# Changing a nanobody against an RNA polymerase sigma factor

The target is an RNA polymerase sigma factor from Eubacteriales, possibly a single domain of it: MSEEIENITYFSKTDLLHEIILDEEKNALWNALRKLSDKKREVILLQYFAGFDQRKIAAVLQITPENVRILSYRAKKELKKLLGGERKL

The starting nanobody, numbered sequentially along its chain: EVQLVESGGGLVQPGGSLRLSCAASDYTGSLAIIGWYRQAPGKGREFVAAILRTGLTVYADSVKGRFTISRDNSKNTVYLQMNSLRAEDTAVYYCAAVDLSSLSKIYWGQGTQVTVSS

Structure prediction before any mutation:
Amino acid sequence: MSEEIENITYFSKTDLLHEIILDEEKNALWNALRKLSDKKREVILLQYFAGFDQRKIAAVLQITPENVRILSYRAKKELKKLLGGERKL
Amino acid sequence: EVQLVESGGGLVQPGGSLRLSCAASDYTGSLAIIGWYRQAPGKGREFVAAILRTGLTVYADSVKGRFTISRDNSKNTVYLQMNSLRAEDTAVYYCAAVDLSSLSKIYWGQGTQVTVSS
């Protein structure tokens, strides 16, 4: 069986994000986030951790909403490759 | 392991101020983001404010201009200065942080009650 560290994300007992981090795909997502560039990681964190829409992310990062869309797309594409590469198929 | 320790909650009148603190004790890694959520009775937990590893600060629209998040440069301590408090700010405030230097672990504080009442 896989080692617990690779397959389990640690949580506090009353953790708000518990449901999105419990399963193996979500743990692999967090590991892939470490490999993204700072800008792509920031877009993903603002989108999913803070819950911001593209216009608010654009204002915060001082870029255009179109650039946010592109960065988000590229970040998700990189995450998909990294997650696919971590699977043993 | 790393604990997030919150302080500064309490009872305050409308228009008043409070300052919350969140300290990460025994922590030697790098946090990708640290910030605050809140949960009012009968409602879902909502984002309040955060500061990213790069120093970027972000706020929910409902608190922008009234709340200020800051970080102590010498320690892993984050402050939430809450001004012009309103009854709708009444909630349990939770410190939360993401560490991407180990296993993408999420740390949560125990929560601190903020009550805005006449």

Every structure and binding effect here is computed rather than measured.

## Step 1: Thr54Ser and Ile106Leu

The binder's Thr54, in CDR2, packs against and hydrogen-bonds to the target's Glu42. Ile106, in CDR3, only grazes target Tyr10. The changes are predicted to make the nanobody bind better, and this becomes the parent sequence.

Ser54 keeps the hydrogen bond. In a shifted pose, Leu106 settles against target Trp30, which binder Leu100 leaves, and binder Leu52 reaches target Leu46. The new hydrophobic packing may explain the gain.

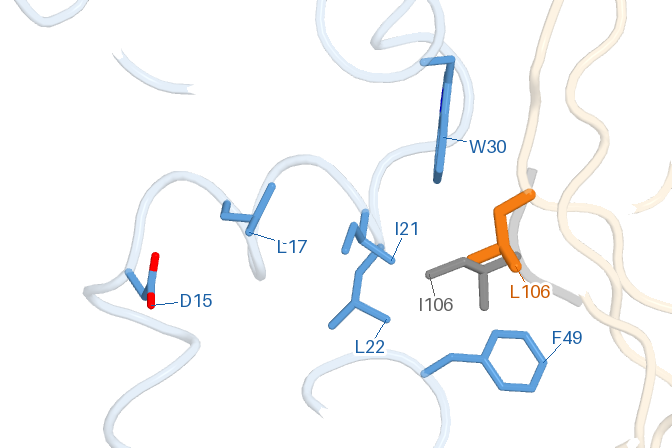
Ile106Leu near target Leu22, Trp30 and Phe49, with the old side chain gray, the new one orange and target residues blue. Dashes in these pictures mark polar contacts in a single prediction; only those that persist from model to model count as bonds in the text.

## Step 2: Tyr59Ser, Ser101Thr and Ser104Pro

Tyr59 and Ser101 make backbone hydrogen bonds to the target's Lys56 and Arg34, respectively, while Ser104 rests on its Trp30. This variant should bind more avidly than the parent sequence, and it takes over that role.

Both hydrogen bonds fade, but Pro104 covers target Trp30 and Asn31. Binder Leu100 gains target Trp30 and Leu33, and binder Lys105 meets target Glu24. Proline may stiffen CDR3 in a useful shape, though its contribution isn't isolated.

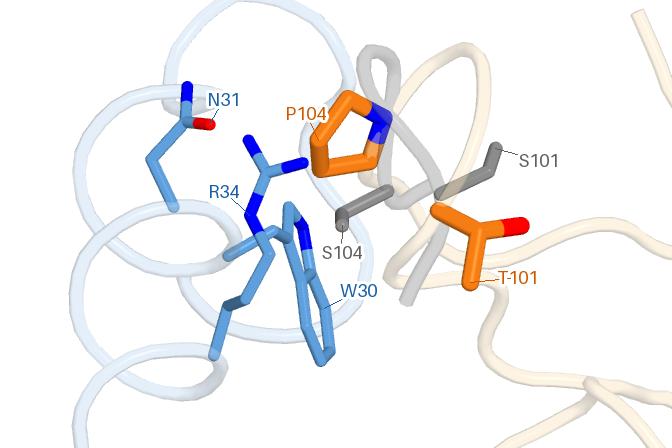
Ser104Pro and Ser101Thr with target Trp30, Asn31 and Arg34.

## Step 3: Ser54Arg and Leu106Phe

Ser54 hydrogen-bonds to the target's Glu42, and Leu106 now contacts its Leu22, Trp30 and Phe49. Predicted affinity worsens, so the parent sequence stays.

Arg54 forms salt bridges with target Asp38 and Glu42. Phe106 keeps Trp30 and Phe49 but loses Leu22, and binder Lys105 leaves target Glu24. Exposed salt bridges often gain little over contact with water, and these may not repay the lost packing.

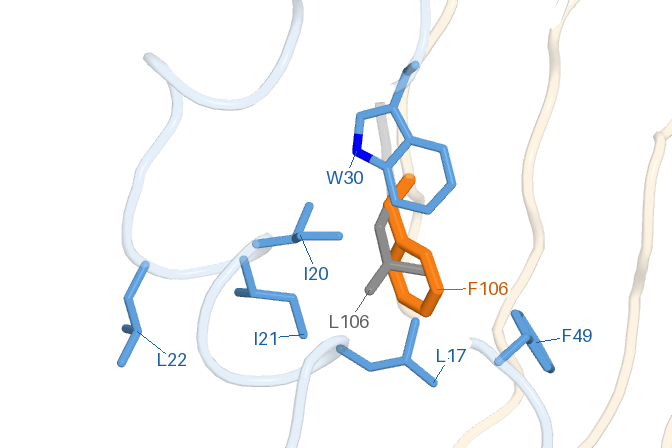
Leu106Phe with target Leu22, Trp30 and Phe49.

## Step 4: Leu52Tyr and Val58Leu

In CDR2, Leu52 lies against the target's Glu42 and Leu46, and Val58 against its Leu46, Phe52 and Val60. The pair is predicted to make binding far worse and is dropped.

No reliable pose emerges. Enlarging two side chains that share target Leu46 could crowd the patch.

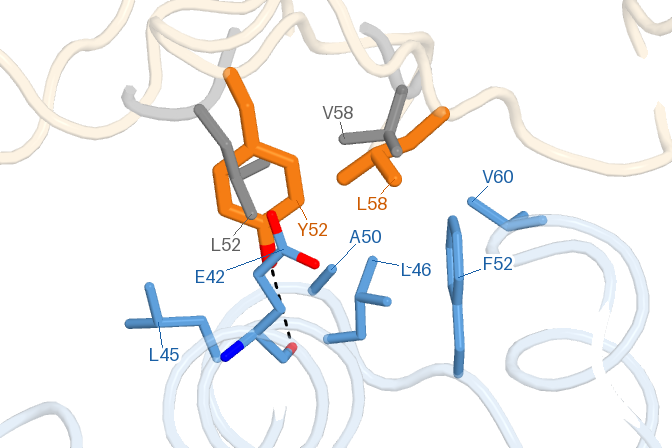
Val58Leu and Leu52Tyr with target Glu42, Leu46, Phe52 and Val60.

## Step 5: Ile33Arg and Leu100Pro

Ile33, in CDR1, touches the target's Leu45 and Phe49. Leu100 packs against its Trp30, Leu33, Arg34 and Arg41, with a backbone hydrogen bond to Arg34. The variant should bind far less avidly than the parent sequence, which stays.

The complex cannot be modelled with confidence. Arginine brings charge to a greasy patch, while proline constrains the backbone and lacks an amide hydrogen. Either could be costly.

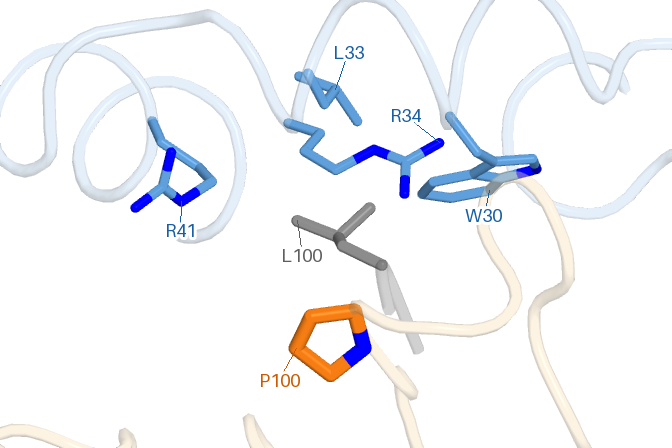
Leu100Pro, laid onto the parent sequence's pose, with target Trp30, Leu33, Arg34 and Arg41.

## Step 6: Pro104Leu and Leu106Ile

Both binder residues touch the target's Trp30, with Pro104 also reaching Asn31 and Leu106 reaching Leu22 and Phe49. Computed affinity falls sharply, and neither change is kept.

The pose moves and neither new residue holds a steady contact. Binder Leu100 also loses target Trp30 and Leu33. Since both replacements are hydrophobic, CDR3 seems to need the right shape as well as the right chemistry.

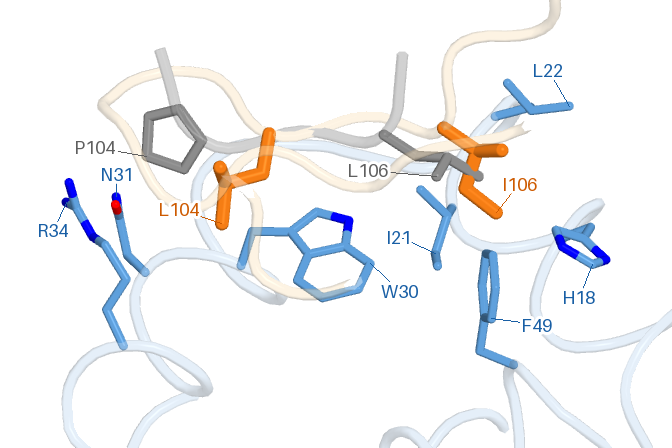
Leu106Ile and Pro104Leu with target Leu22, Trp30, Asn31 and Phe49.

## Step 7: Leu52Ser, Leu100Phe and Lys105Pro

Leu52 contacts the target's Glu42 and Leu46, Leu100 sits by its Trp30, Leu33, Arg34 and Arg41, and Lys105 forms a salt bridge with its Glu24. The changes are predicted to make binding much worse and are discarded.

With no trustworthy pose, the cause is uncertain. Serine offers less packing surface, while phenylalanine and proline could distort CDR3.

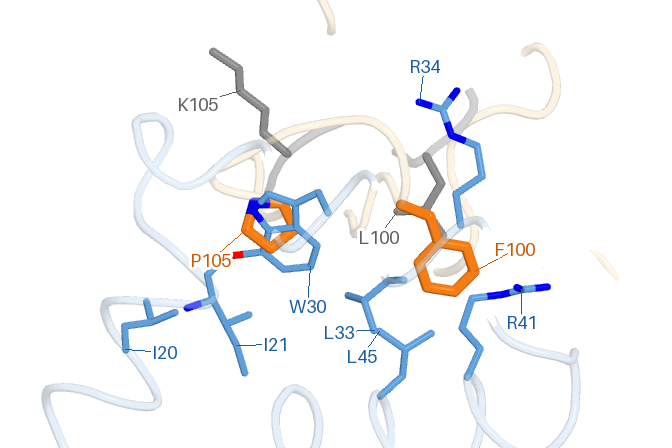
Leu100Phe and Lys105Pro, laid onto the parent sequence's pose, with target Trp30, Leu33, Arg34 and Arg41.

## Step 8: Ala32Gly, Val58Ile and Leu100Gly

Ala32 brushes the target's Leu45, Val58 meets its Leu46, Phe52 and Val60, and Leu100 packs around its Trp30 and Arg34. This binder should be far less avid than the parent sequence and is set aside.

Gly32 and Ile58 keep the same neighbors, but Gly100 retains only the backbone hydrogen bond to Arg34. The pose shifts, and binder Leu106 loses target Leu22 and Trp30. Removing the leucine side chain plausibly loosens the whole loop.

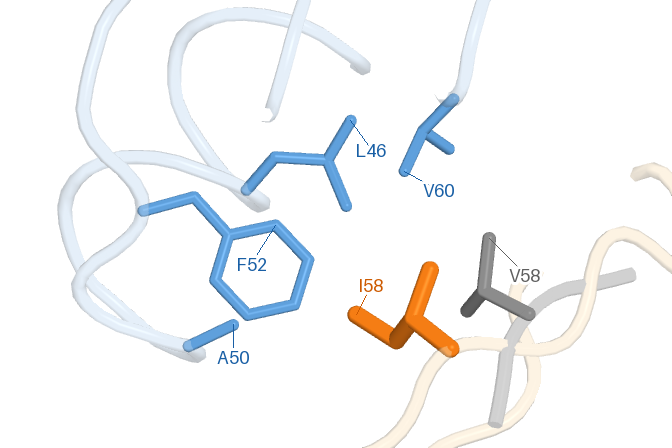
Val58Ile with target Leu46, Phe52 and Val60.

## Step 9: Arg53Trp, Val58Met and Ser59Val

Arg53 sits close to the target's like-charged Arg41. Val58 packs against its Leu46, Phe52 and Val60, and Ser59 skims Phe52 and Lys56. Predicted affinity drops steeply, leaving the parent sequence in place.

No dependable pose is found. Any relief of charge repulsion may be outweighed by the added bulk in CDR2.

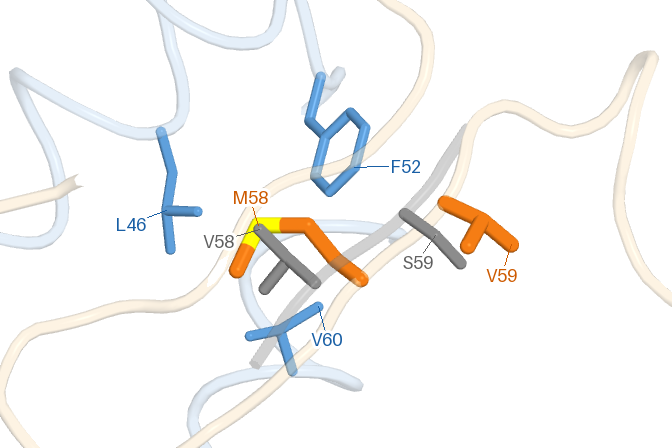
Val58Met and Ser59Val with target Leu46, Phe52 and Val60.

## Step 10: Val98Ile and Lys105Gly

Val98 touches the target's Trp30 and Phe49, and Lys105 pairs with its Glu24. The changes are predicted to make the nanobody bind better, giving a new parent sequence.

Ile98 contacts the same aromatic rings, while Gly105 gives up the salt bridge and just brushes Trp30. Isoleucine's extra carbon may fill the space better, or glycine may ease the loop's turn. The contacts alone don't explain the gain.

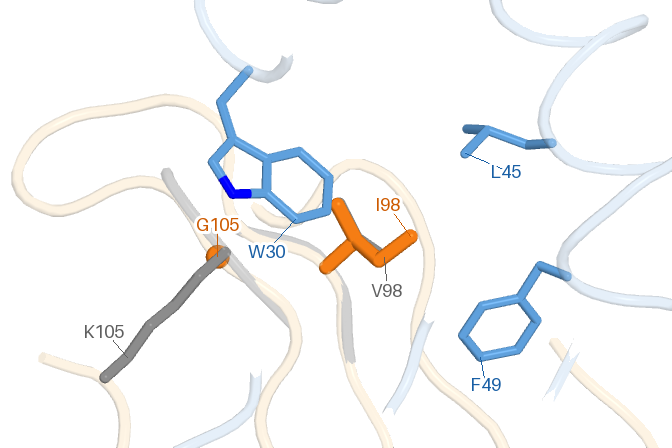
Val98Ile and Lys105Gly with target Trp30, Leu45 and Phe49, the old binder laid onto the new pose.

## Step 11: Leu52Ile, Val58Leu and Leu100Gln

Leu52 and Val58 flank the target's Leu46, while Leu100 packs against its Trp30, Leu33 and Arg34. The variant should bind far less avidly than the parent sequence and is not kept.

Leu58 preserves valine's contacts, but Ile52 loses Leu46 and binder Ser54 loses its hydrogen bond to target Glu42. Gln100 reaches target Arg41 and hydrogen-bonds to the Arg34 backbone, yet leaves Trp30. Lost hydrophobic packing in both loops is a likely cause.

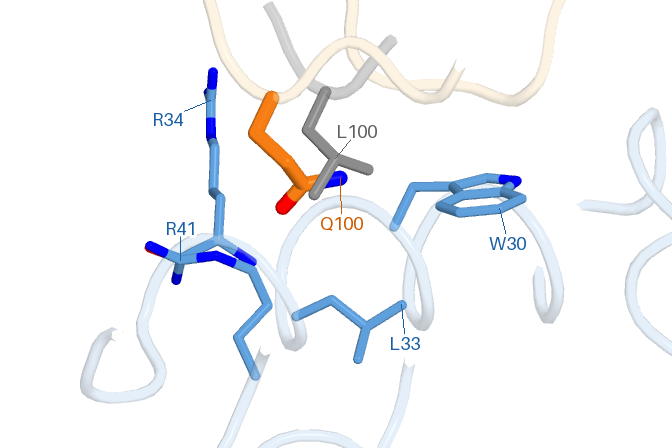
Leu100Gln with target Trp30, Leu33, Arg34 and Arg41.

## Step 12: Leu56Phe and Ser59Gly

Leu56 rests on the target's Val60, and in this parent sequence Ser59 makes a backbone hydrogen bond to its Lys56. Modelled affinity worsens, and both changes are dropped.

Phe56 adds target Leu61 and binder Leu52 gains target Leu45. However, Gly59 loses the hydrogen bond, and binder Ala96 leaves target Phe49. A more flexible CDR2 may cost more than the extra packing provides.

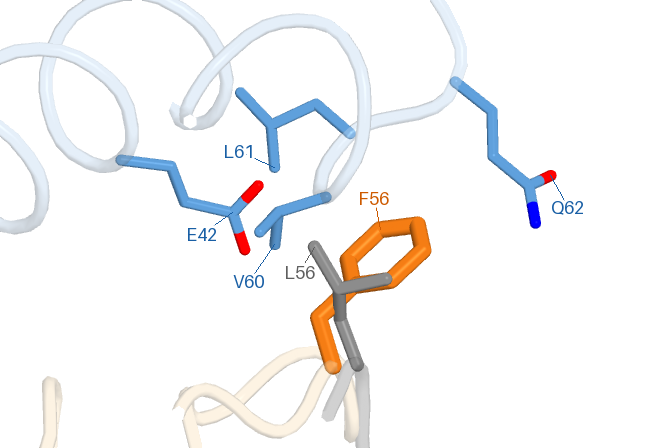
Leu56Phe with target Val60 and Leu61.

## Step 13: Ser54Arg and Ala96Phe

Ser54 hydrogen-bonds to the target's Glu42, and Ala96, at the base of CDR3, touches its Phe49. The pair is predicted to make binding far worse, so the parent sequence stands.

Arg54 forms a salt bridge with Glu42, but Phe96 finds no stable contact. The pose shifts, and binder Ile33, Tyr37 and Phe47 all lose their packing against Phe49. The new ring probably intrudes on the space that the target's ring needs.

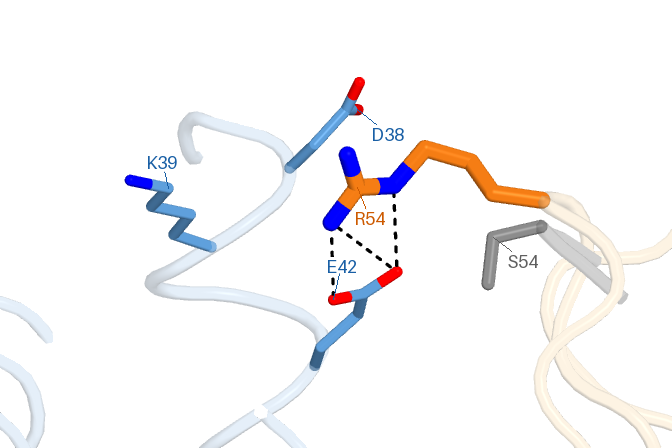
Ser54Arg with target Asp38, Lys39 and Glu42.

## Step 14: Val58Met and Pro104Glu

Val58 contacts the target's Leu46, Phe52 and Val60, and Pro104 lies on its Trp30. This variant should bind much less avidly than the parent sequence and goes no further.

Met58 keeps those partners, but binder Leu52 and Leu56 lose target Leu46 and Val60, suggesting crowding. Glu104 trades packing on Trp30 for a backbone hydrogen bond to it and a salt bridge with target Lys26. It also lands near the target's Asp23, which may repel it.

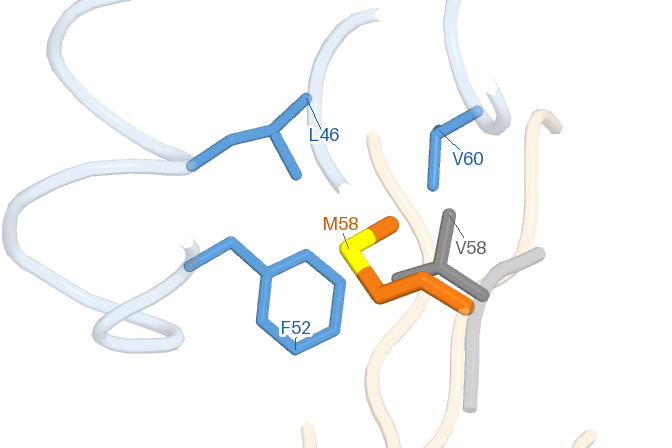
Val58Met with target Leu46, Phe52 and Val60.

## Step 15: Ser54Phe and Thr101Leu

Ser54 hydrogen-bonds to the target's Glu42, and Thr101 now bonds through its backbone to target Arg34. Predicted affinity is far lower, and the changes are discarded.

Leu101 keeps its bond in a shifted pose. Phe54 loses the Glu42 bond and lies against target Asp38. Together with the arginine variants, this suggests that the acidic patch prefers a small polar partner.

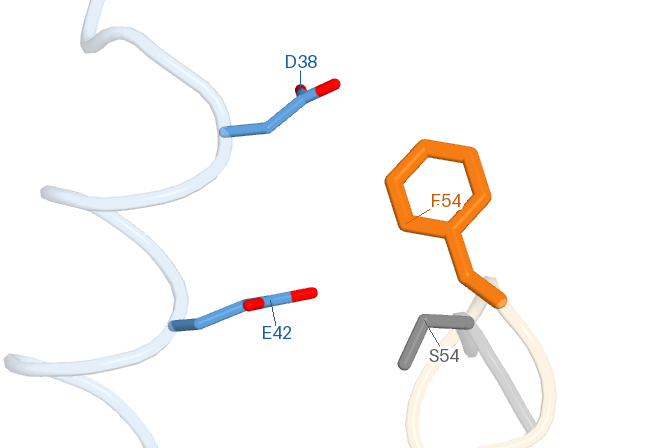
Ser54Phe with target Asp38 and Glu42.

## Step 16: Arg53Tyr and Leu106Ile

Arg53 now forms a salt bridge with the target's Asp38 while staying near its Arg41. Leu106 packs against target Trp30. The changes are predicted to make binding much worse and are not retained.

The pose moves, Tyr53 has no lasting contact, and Ile106 leaves Trp30 and only grazes target Phe49. As in steps 1 and 6, isoleucine here misses Trp30, perhaps because it branches closer to the backbone than leucine does.

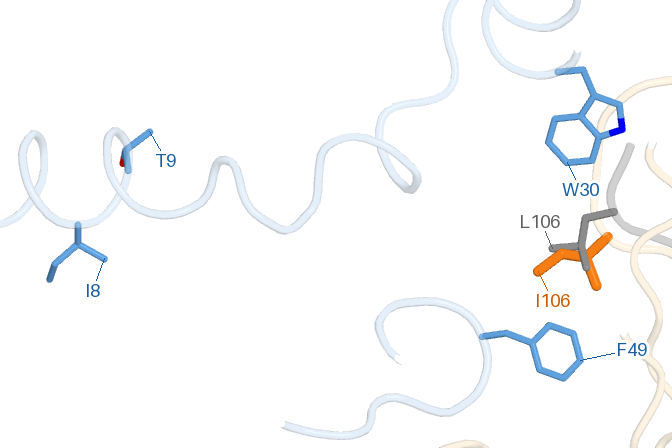
Leu106Ile with target Trp30 and Phe49.

## Step 17: Leu52Lys, Leu56Gln and Pro104Leu

Leu52 touches the target's Glu42 and Leu46, Leu56 its Val60, and Pro104 its Trp30. The variant should bind far less avidly than the parent sequence, which remains.

No convincing pose appears. Lysine could in principle pair with Glu42, but making both leucines polar while removing the proline probably weakens two hydrophobic patches at once.

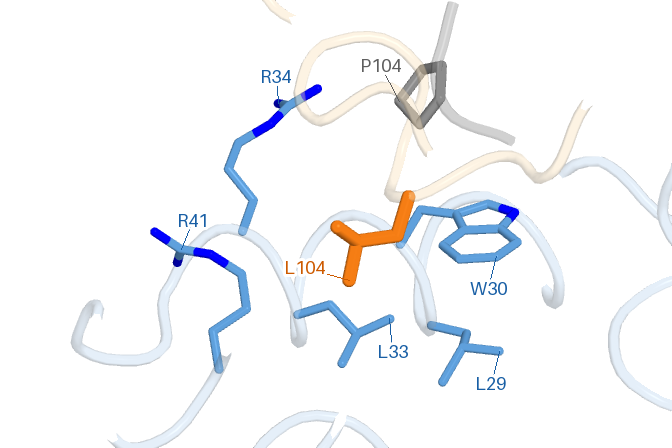
Pro104Leu, laid onto the parent sequence's pose, with target Trp30, Leu33 and Arg34.

## Step 18: Arg53Asn, Thr57Pro and Asp99Arg

Arg53 pairs with the target's Asp38 near its Arg41, while Thr57 and Asp99 have no steady target contact. Predicted affinity is about the same, and the parent sequence is kept.

None of the new residues holds a contact. In a shifted pose, binder Leu52 gains target Leu45 and binder Thr101 loses its bond to target Arg34. Losing the Asp38 attraction may be offset by losing the Arg41 repulsion.

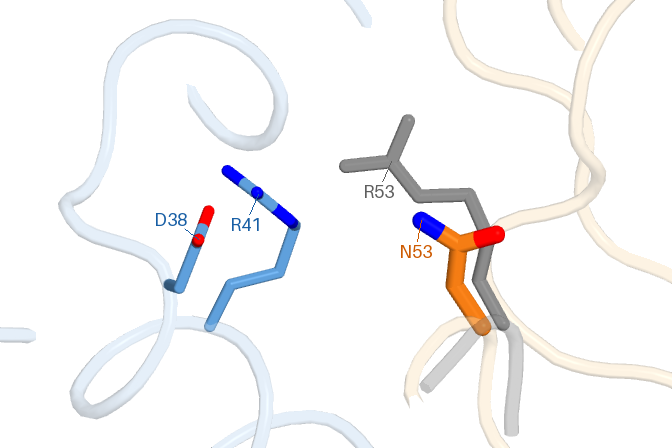
Arg53Asn with target Asp38 and Arg41.

## The final design and what the target wants

The best design comes from step 10 and carries Thr54Ser, Tyr59Ser, Val98Ile, Ser101Thr, Ser104Pro, Lys105Gly and Ile106Leu. It is predicted to bind far better than the start, with moderate confidence in the modelled interface.

Its sequence: EVQLVESGGGLVQPGGSLRLSCAASDYTGSLAIIGWYRQAPGKGREFVAAILRSGLTVSADSVKGRFTISRDNSKNTVYLQMNSLRAEDTAVYYCAAIDLTSLPGLYWGQGTQVTVSS

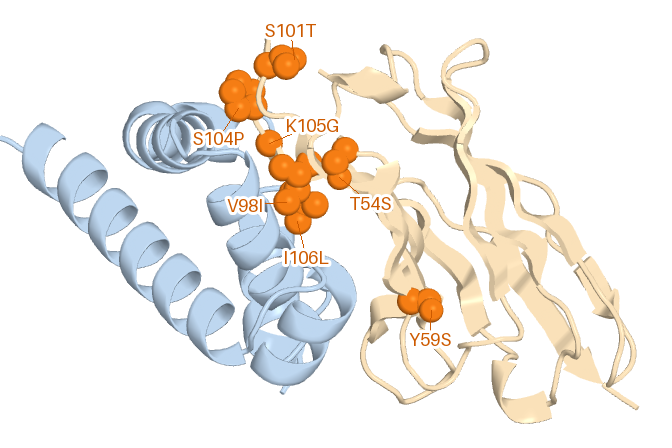
The final complex, with the target pale blue, the binder pale orange and side chains that differ from the start as orange spheres.

Because every step combines changes, preferences at single positions are inferences. The predictions favor close hydrophobic packing around two aromatic residues on the target's helices. Target Phe49 is surrounded by the binder's Ile33, Tyr37, Phe47, Ala96 and Ile98, with Tyr37 also hydrogen-bonding to its backbone and position 96 best kept small. Target Trp30 is covered by the binder's Ile98, Leu100, Pro104 and Leu106. Here the models prefer proline at 104 and leucine at both 100 and 106, even over residues of similar size.

On the target's Leu46, Phe52 and Val60 patch, the predictions favor the binder's Leu52, Leu56 and compact Val58. A small hydrogen-bonding residue at binder position 54 suits target Glu42. Binder Ser59 and Asp61 hold target Lys56, while the backbone of binder residues 100 and 101 holds target Arg34.

The salt bridges from binder positions 53 and 105 look dispensable. The predictions argue against extra bulk at binder positions 54, 58 and 96, polar replacements for the packing leucines, and trading away contact with Trp30 or Phe49 for a new charge pair.